Designing a minibinder for a tetratricopeptide repeat protein

The target is a tetratricopeptide repeat protein from Pseudomonadota.

Target sequence, possibly a single domain: DNADIYNSRCWLRATTGTDLKGALEDCNNSLKLKPDEANTLDSRGLVNTKLGLYDKAVADYSAALKLKETAGALYGRGLAKRLGGDKEGGDIDIARAVKIDANVGKDYSSYGL

Starting binder: SEEELEEAVEILVAAIAELAEKGKFSNPKERHKYLRREFKELFPNLDDKKFNRQFKKVMIAFLKFIETGDPEELRKKLKKIIEEQ

A model of the two together, with the target as the first chain:
Amino acid sequence: DNADIYNSRCWLRATTGTDLKGALEDCNNSLKLKPDEANTLDSRGLVNTKLGLYDKAVADYSAALKLKETAGALYGRGLAKRLGGDKEGGDIDIARAVKIDANVGKDYSSYGL
Amino acid sequence: SEEELEEAVEILVAAIAELAEKGKFSNPKERHKYLRREFKELFPNLDDKKFNRQFKKVMIAFLKFIETGDPEELRKKLKKIIEEQ
Repeated sequence: DNADIYNSRCWLRATTGTDLKGALEDCNNSLKLKPDEANTLDSRGLVNTKLGLYDKAVADYSAALKLKETAGALYGRGLAKRLGGDKEGGDIDIARAVKIDANVGKDYSSYGL
Repeated sequence: SEEELEEAVEILVAAIAELAEKGKFSNPKERHKYLRREFKELFPNLDDKKFNRQFKKVMIAFLKFIETGDPEELRKKLKKIIEEQ
């Protein structure tokens, strides 16, 4: 329950861009309570992408994908890879994400990326 | 019309209150999609750029509501956002 509150606030801070350092703290606190939460790892991936910490974002999304393969985590990892300089690897992830959910790119347009 | 404005405000207040309930929609991406769908149904004709800008304001109001728990403040913020259409 505290983990859910931290994850919710992490996500809202990340998508609105209003407090990325606070978002990181929230996601970290959530993961202390529930370490193997794919949703929270995905959220921290977005935080790290917006912070420009692309290697950390890729690691978070990869950990989330090991737990549960989702279009959202694939698309997010793809964007982080591209921004970090791996455009080919990123495009592979994005293409796979779109194959799973054709609307995933539209979803990401509302995340502030 | 004032009645339509108040109806739209109450729809968003109810949606945000439901999403703030502990244990509801434990996946934050699903909460995001739910709120986005509610906002889209209220304003189906906004172009993508304006939609995303106004939806961001709704998300900021939601964030503030999580922090304060004040439904009257939420109502005021949402009314302002809706009136900007």

All structures and outcomes here are computational predictions, judged at the binding interface rather than measured.

1. The first design mutates the binder with R31E+H32L+N52E. Originally, R31 hydrogen-bonds to target S8, and N52 grazes target S109 and S110. H32 hydrogen-bonds to target W11 and S110 while nestling against W11, T15 and Y111. The design ranks worse, so the starting binder remains the current lead. E31 has no steady partner, L32 touches only target L12, and E52 rests on target S110. Lost hydrogen bonds may explain the drop, but no mutation can be singled out.

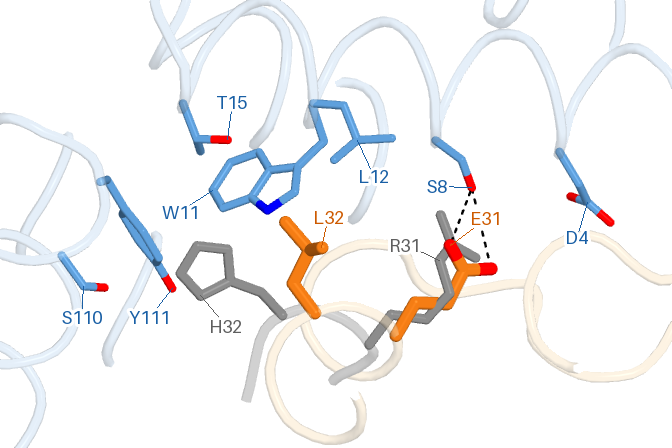
H32L and R31E near target S8, W11, L12 and S110, with old side chains gray, new ones orange and target residues blue. Only one of the repeated predictions is pictured each time, with dashes for its possible hydrogen bonds; the text counts only contacts that most of the models share.

2. H32D alone replaces that helix 2 histidine, set among target W11, T15, S110 and Y111. The result is expected to be a much weaker binder. Aspartate keeps only the hydrogen bond to W11, probably because it is too small to fill the ring's space and its charge is costly to bury.

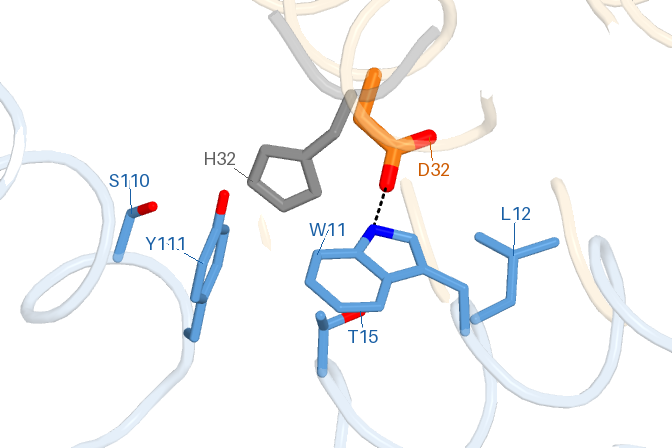
H32D with target W11, T15, S110 and Y111.

3. K29W changes a helix 2 lysine that forms a salt bridge with target D42, hydrogen-bonds to Y108 and lies against W11 and Y111. The mutation is computed to be strongly unfavorable. Tryptophan touches target G72, V104, D107, Y108 and Y111, but this apparently cannot make up for the lost charge pair and hydrogen bond.

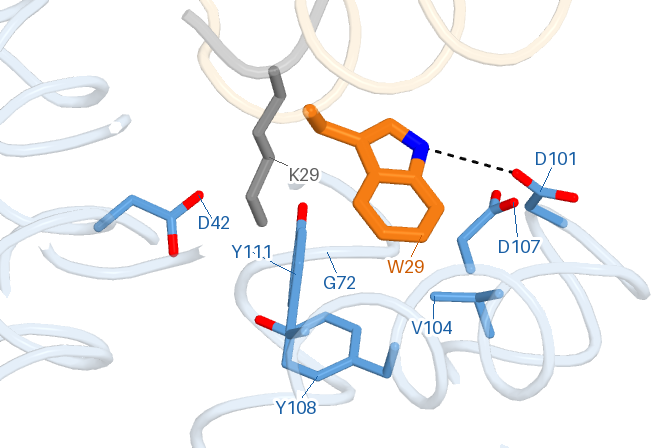
K29W with target D42, G72, V104, Y108 and Y111.

4. N52Q+F62W+I66V alters helix 3, where N52 skims target S109 and S110, F62 rests against target L12, and I66 just reaches it. By the model, this design is less likely to bind. Q52 settles against target S110 and the other mutated positions keep similar contacts, while binder K29 loses its hydrogen bond to target Y108. The contacts leave the cause unclear.

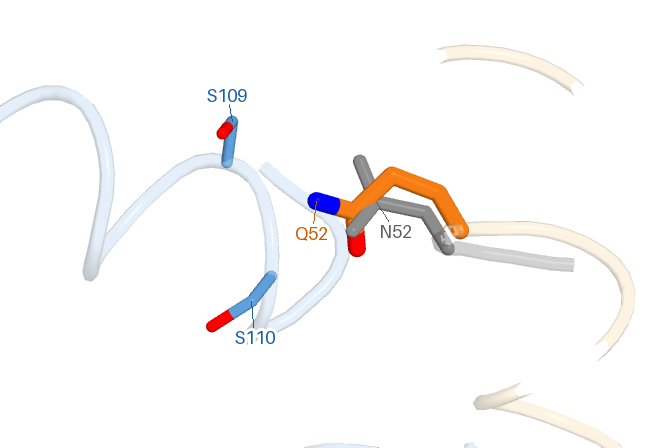
N52Q beside target S109 and S110.

5. K29R puts arginine in place of the lysine paired with target D42. The design ranks better and becomes the current lead. R29 keeps the salt bridge and the hydrogen bond to target Y108, and adds hydrogen bonds to target Y111 and the G72 backbone. Its broad guanidinium group likely suits this site by combining positive charge with extra hydrogen-bond donors.

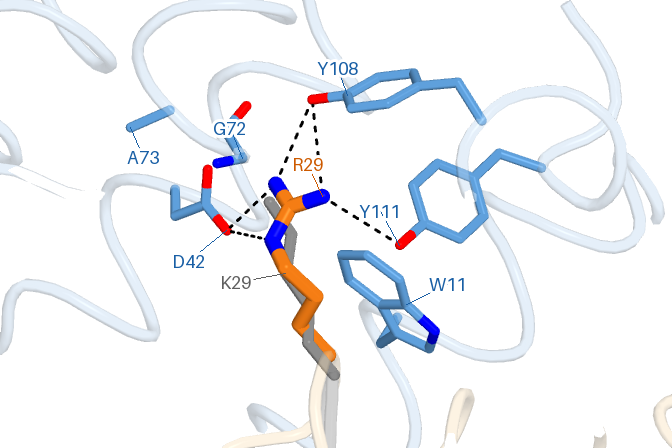
K29R among target W11, D42, G72, Y108 and Y111.

6. M59L+I60K+I66V returns to helix 3. M59 lies against target T15 and T16, I60 meets target T16 and T18, and I66 brushes target S8 and L12. The combination is predicted to be helpful and joins K29R in the current lead. L59 and V66 touch the target only lightly, K60 keeps contact with target T16, and binder R31 trades target S8 for a salt bridge with D4. That bridge may contribute, though the mutations' separate effects are unknown.

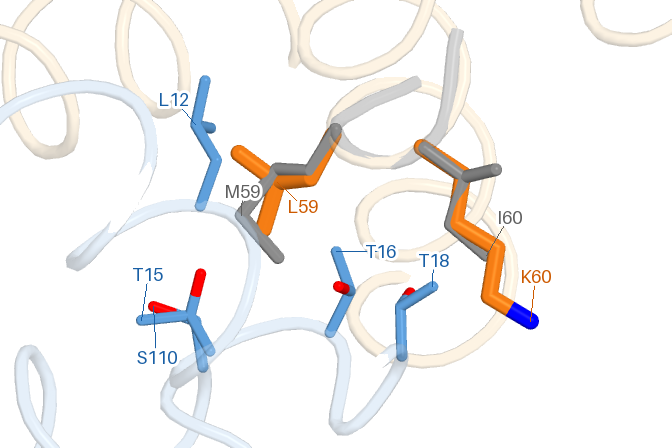
M59L and I60K near target L12, T15, T16 and T18.

7. K33R exchanges a helix 2 lysine that forms a salt bridge with target D107. It is predicted to be harmless but no help, and is not carried forward. Arginine pairs with target D101 as well as D107. Perhaps the extra attraction is offset by the cost of displacing water and ordering a flexible side chain.

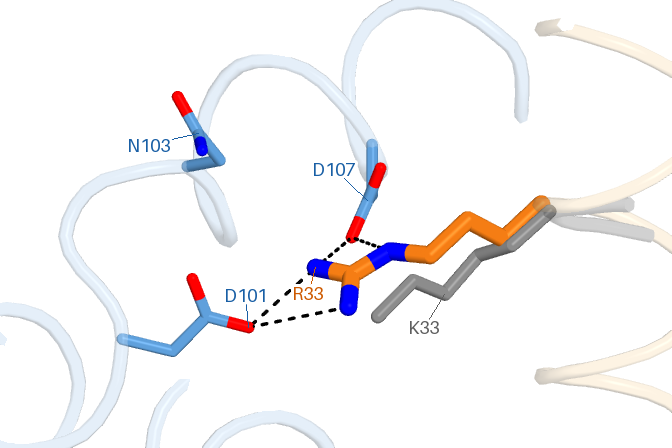
K33R with target D101, N103 and D107.

8. R36F swaps a helix 2 arginine lying against target K106 for an aromatic ring. This is computed to be unfavorable. F36 contacts target S110 instead, and the salt bridges from binder R31 and D48 to target D4 and K106 disappear. A long, polar side chain may better suit this charged patch.

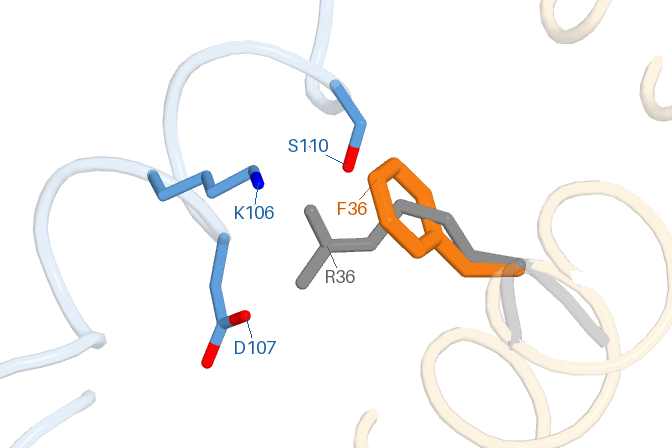
R36F near target K106, D107 and S110.

9. L59H replaces the leucine that lightly touches target L12, T15, T16 and S110. The design ranks far worse than the current lead. Histidine presses against target L12 and hydrogen-bonds to T15, yet binder R31 and D48 again lose their salt bridges. A rigid, polar ring may fit poorly here despite its closer contacts.

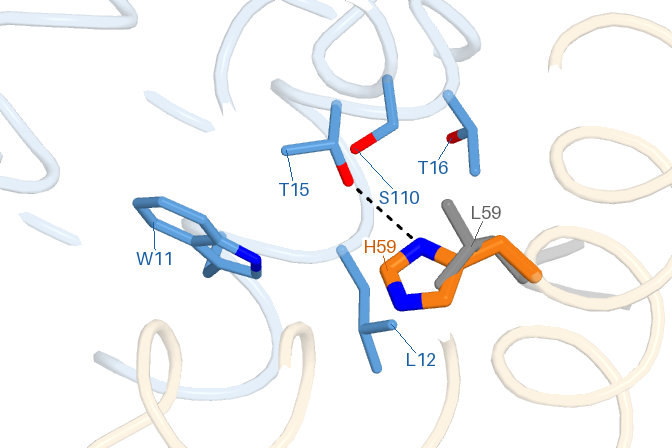
L59H with target L12, T15, T16 and S110.

10. P28F+F62L+E67Y spans helices 2 and 3. P28 sits against target N7 and W11, F62 touches target L12, and E67 pairs with target R13. The design is much less likely to bind, by the model. F28 adds contact with target D4 and S8, L62 still meets target L12, and Y67 hydrogen-bonds to target R13 without a salt bridge. Losing proline's rigidity at the start of helix 2 is one possible cause among several.

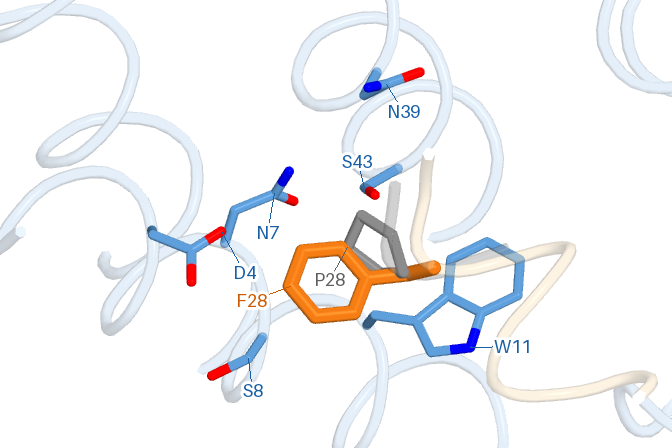
P28F near target D4, N7, S8 and W11.

11. P28L+R29Y+R31H changes the proline beside target N7 and W11 and the arginines paired with target D42 and D4. The set is predicted to be very harmful. The binder shifts position: L28 and H31 lie against target W11, while Y29 hydrogen-bonds to target D101 and D107. The arginines' salt bridges vanish, as does the hydrogen bond from binder H32 to target W11, and these losses plausibly outweigh the gains.

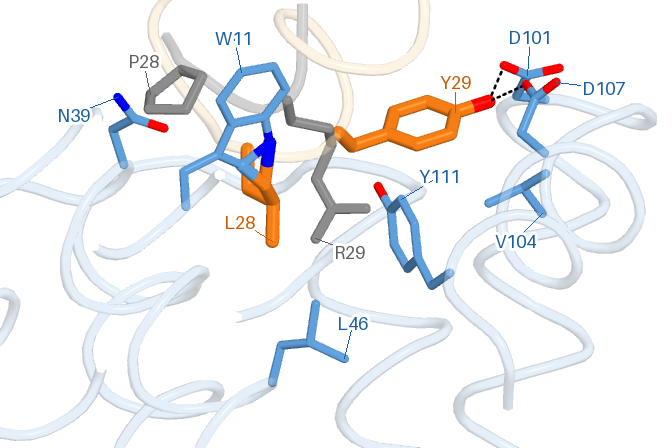
R29Y and P28L with target W11, N39, L46, D101 and D107.

12. L59A trims the leucine near target L12, T15, T16 and S110 to a methyl side chain. This is expected to give a far weaker binder. Alanine only grazes target L12 and T16, and binder F55 loses contact with target S110. Leucine's bulk may support the surrounding packing more than its light contacts suggest.

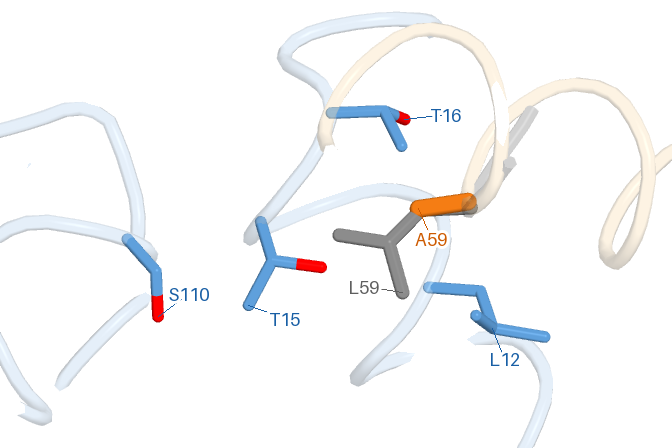
L59A beside target L12, T15, T16 and S110.

13. N27L+R36V+K60R alters a loop asparagine hydrogen-bonded to target N39, the arginine against target K106 and the lysine against target T16. It is computed to be highly unfavorable. L27 still touches target N39 without that hydrogen bond, V36 only skims target S110, and R60 reaches target T16 and T18. The losses at 27 and 36 are plausible causes, but neither is isolated here.

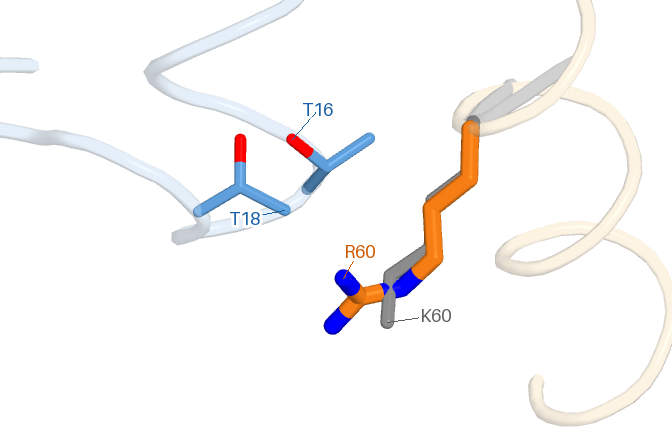
K60R beside target T16 and T18.

14. K56P puts proline into helix 3, where lysine rests on target T16. The design ranks worse. P56 scarcely reaches that threonine, and binder N27 and D48 lose their polar links to target N39 and K106. Proline lacks a backbone amide hydrogen, so it probably strains the helix.

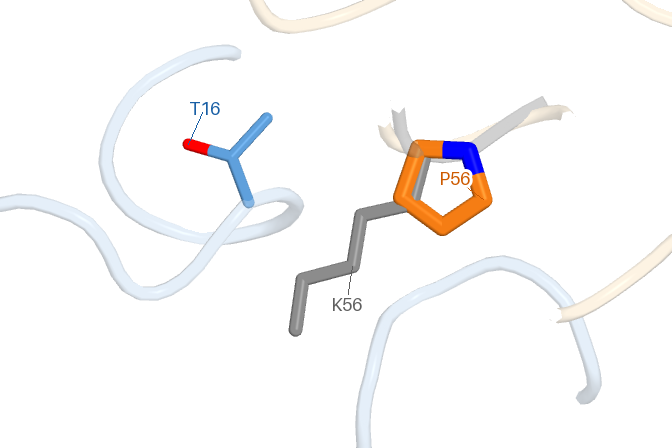
K56P next to target T16.

15. K33R+D48E+E67N changes residues that form salt bridges with target D107, K106 and R13, respectively. The design ranks about level with the current lead, which stays. R33 again adds target D101, while E48 and N67 exchange their bridges for hydrogen bonds to target S109 and R9. Either those bridges are replaceable or gains and losses cancel.

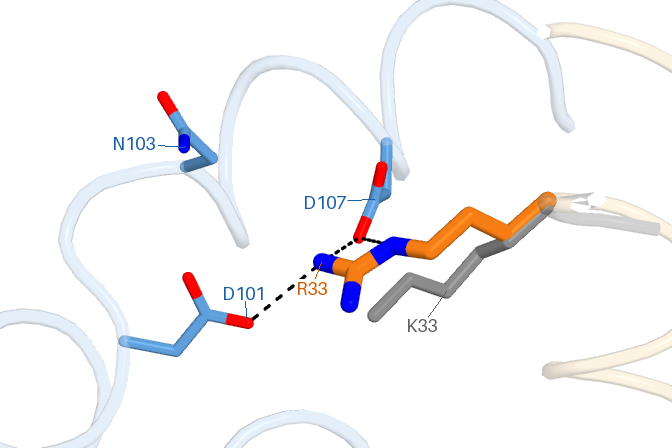
K33R near target D101, N103 and D107.

16. H32T places threonine where histidine meets target W11, T15, S110 and Y111. The mutation is predicted to be harmful. T32 retains only the hydrogen bond to target W11, and binder R29 loses its hydrogen bond to target Y111. The ring again seems to matter, and threonine's neutrality may explain why it costs less than aspartate.

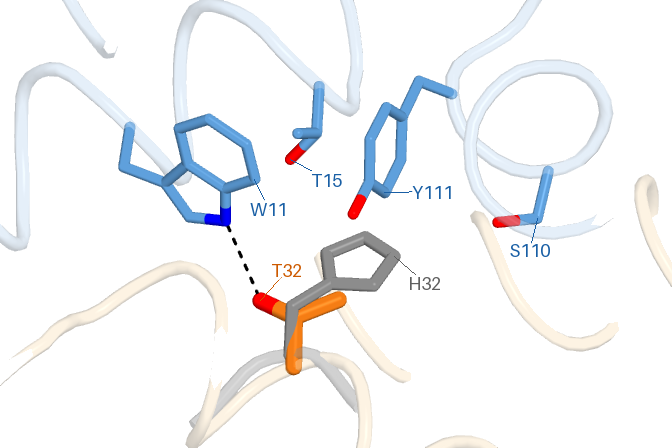
H32T with target W11, T15, S110 and Y111.

17. N52K replaces an asparagine that, in the current lead, hydrogen-bonds to the backbone of target S109. By the model, binding becomes far less likely. The binder shifts, K52 finds no steady partner, and binder R31, D48 and F55 lose contacts. Lysine may be too long to make the same hydrogen bond, which is consistent with the poorer designs containing E52 and Q52.

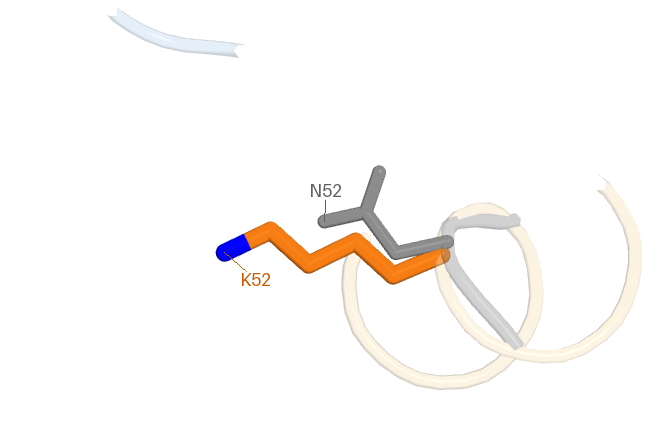
N52K with the old binder laid onto the new pose, and no target residue close enough to be drawn.

The best design overall is design 6, carrying K29R+M59L+I60K+I66V. It ranks far better than the starting binder, and its interface is predicted with confidence.

Final binder: SEEELEEAVEILVAAIAELAEKGKFSNPRERHKYLRREFKELFPNLDDKKFNRQFKKVLKAFLKFVETGDPEELRKKLKKIIEEQ

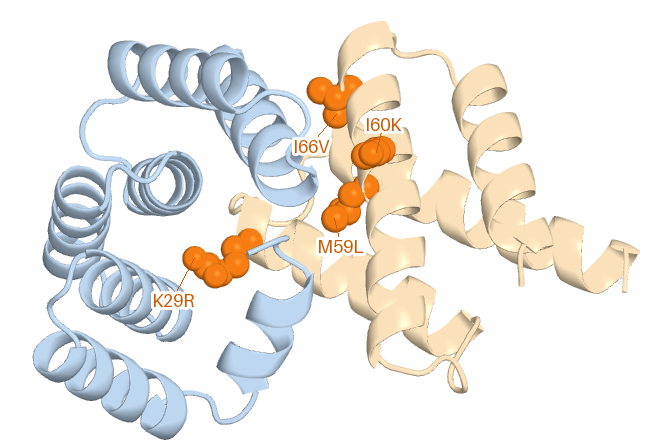
The final complex, with the target pale blue, the binder pale orange and the side chains that differ from the start as orange spheres.

The predictions favor a binder anchored by helix 2 around target W11. Binder position 29 does best with arginine, which pairs with target D42 and hydrogen-bonds to Y108 and Y111. Position 32 favors histidine, which combines ring packing with hydrogen bonds to target W11 and S110. Position 33 accepts lysine or arginine opposite target D107, and position 36 prefers arginine to phenylalanine. Binder N27, P28 and R31 look worth keeping, though they are changed only in combinations.

On helix 3, the predictions favor a short polar residue at 52, such as asparagine facing target S109, and a medium-sized hydrophobic residue at 59, such as leucine. Binder F55 rests against target S110, F62 and L63 cover target L12, and K56 and K60 meet target T16. The salt bridges from binder D48 and E67 may be more open to change.

The predictions argue against aromatic residues at 29, smaller side chains at 32, lysine at 52, proline at 56, and alanine or histidine at 59, even where these create new contacts.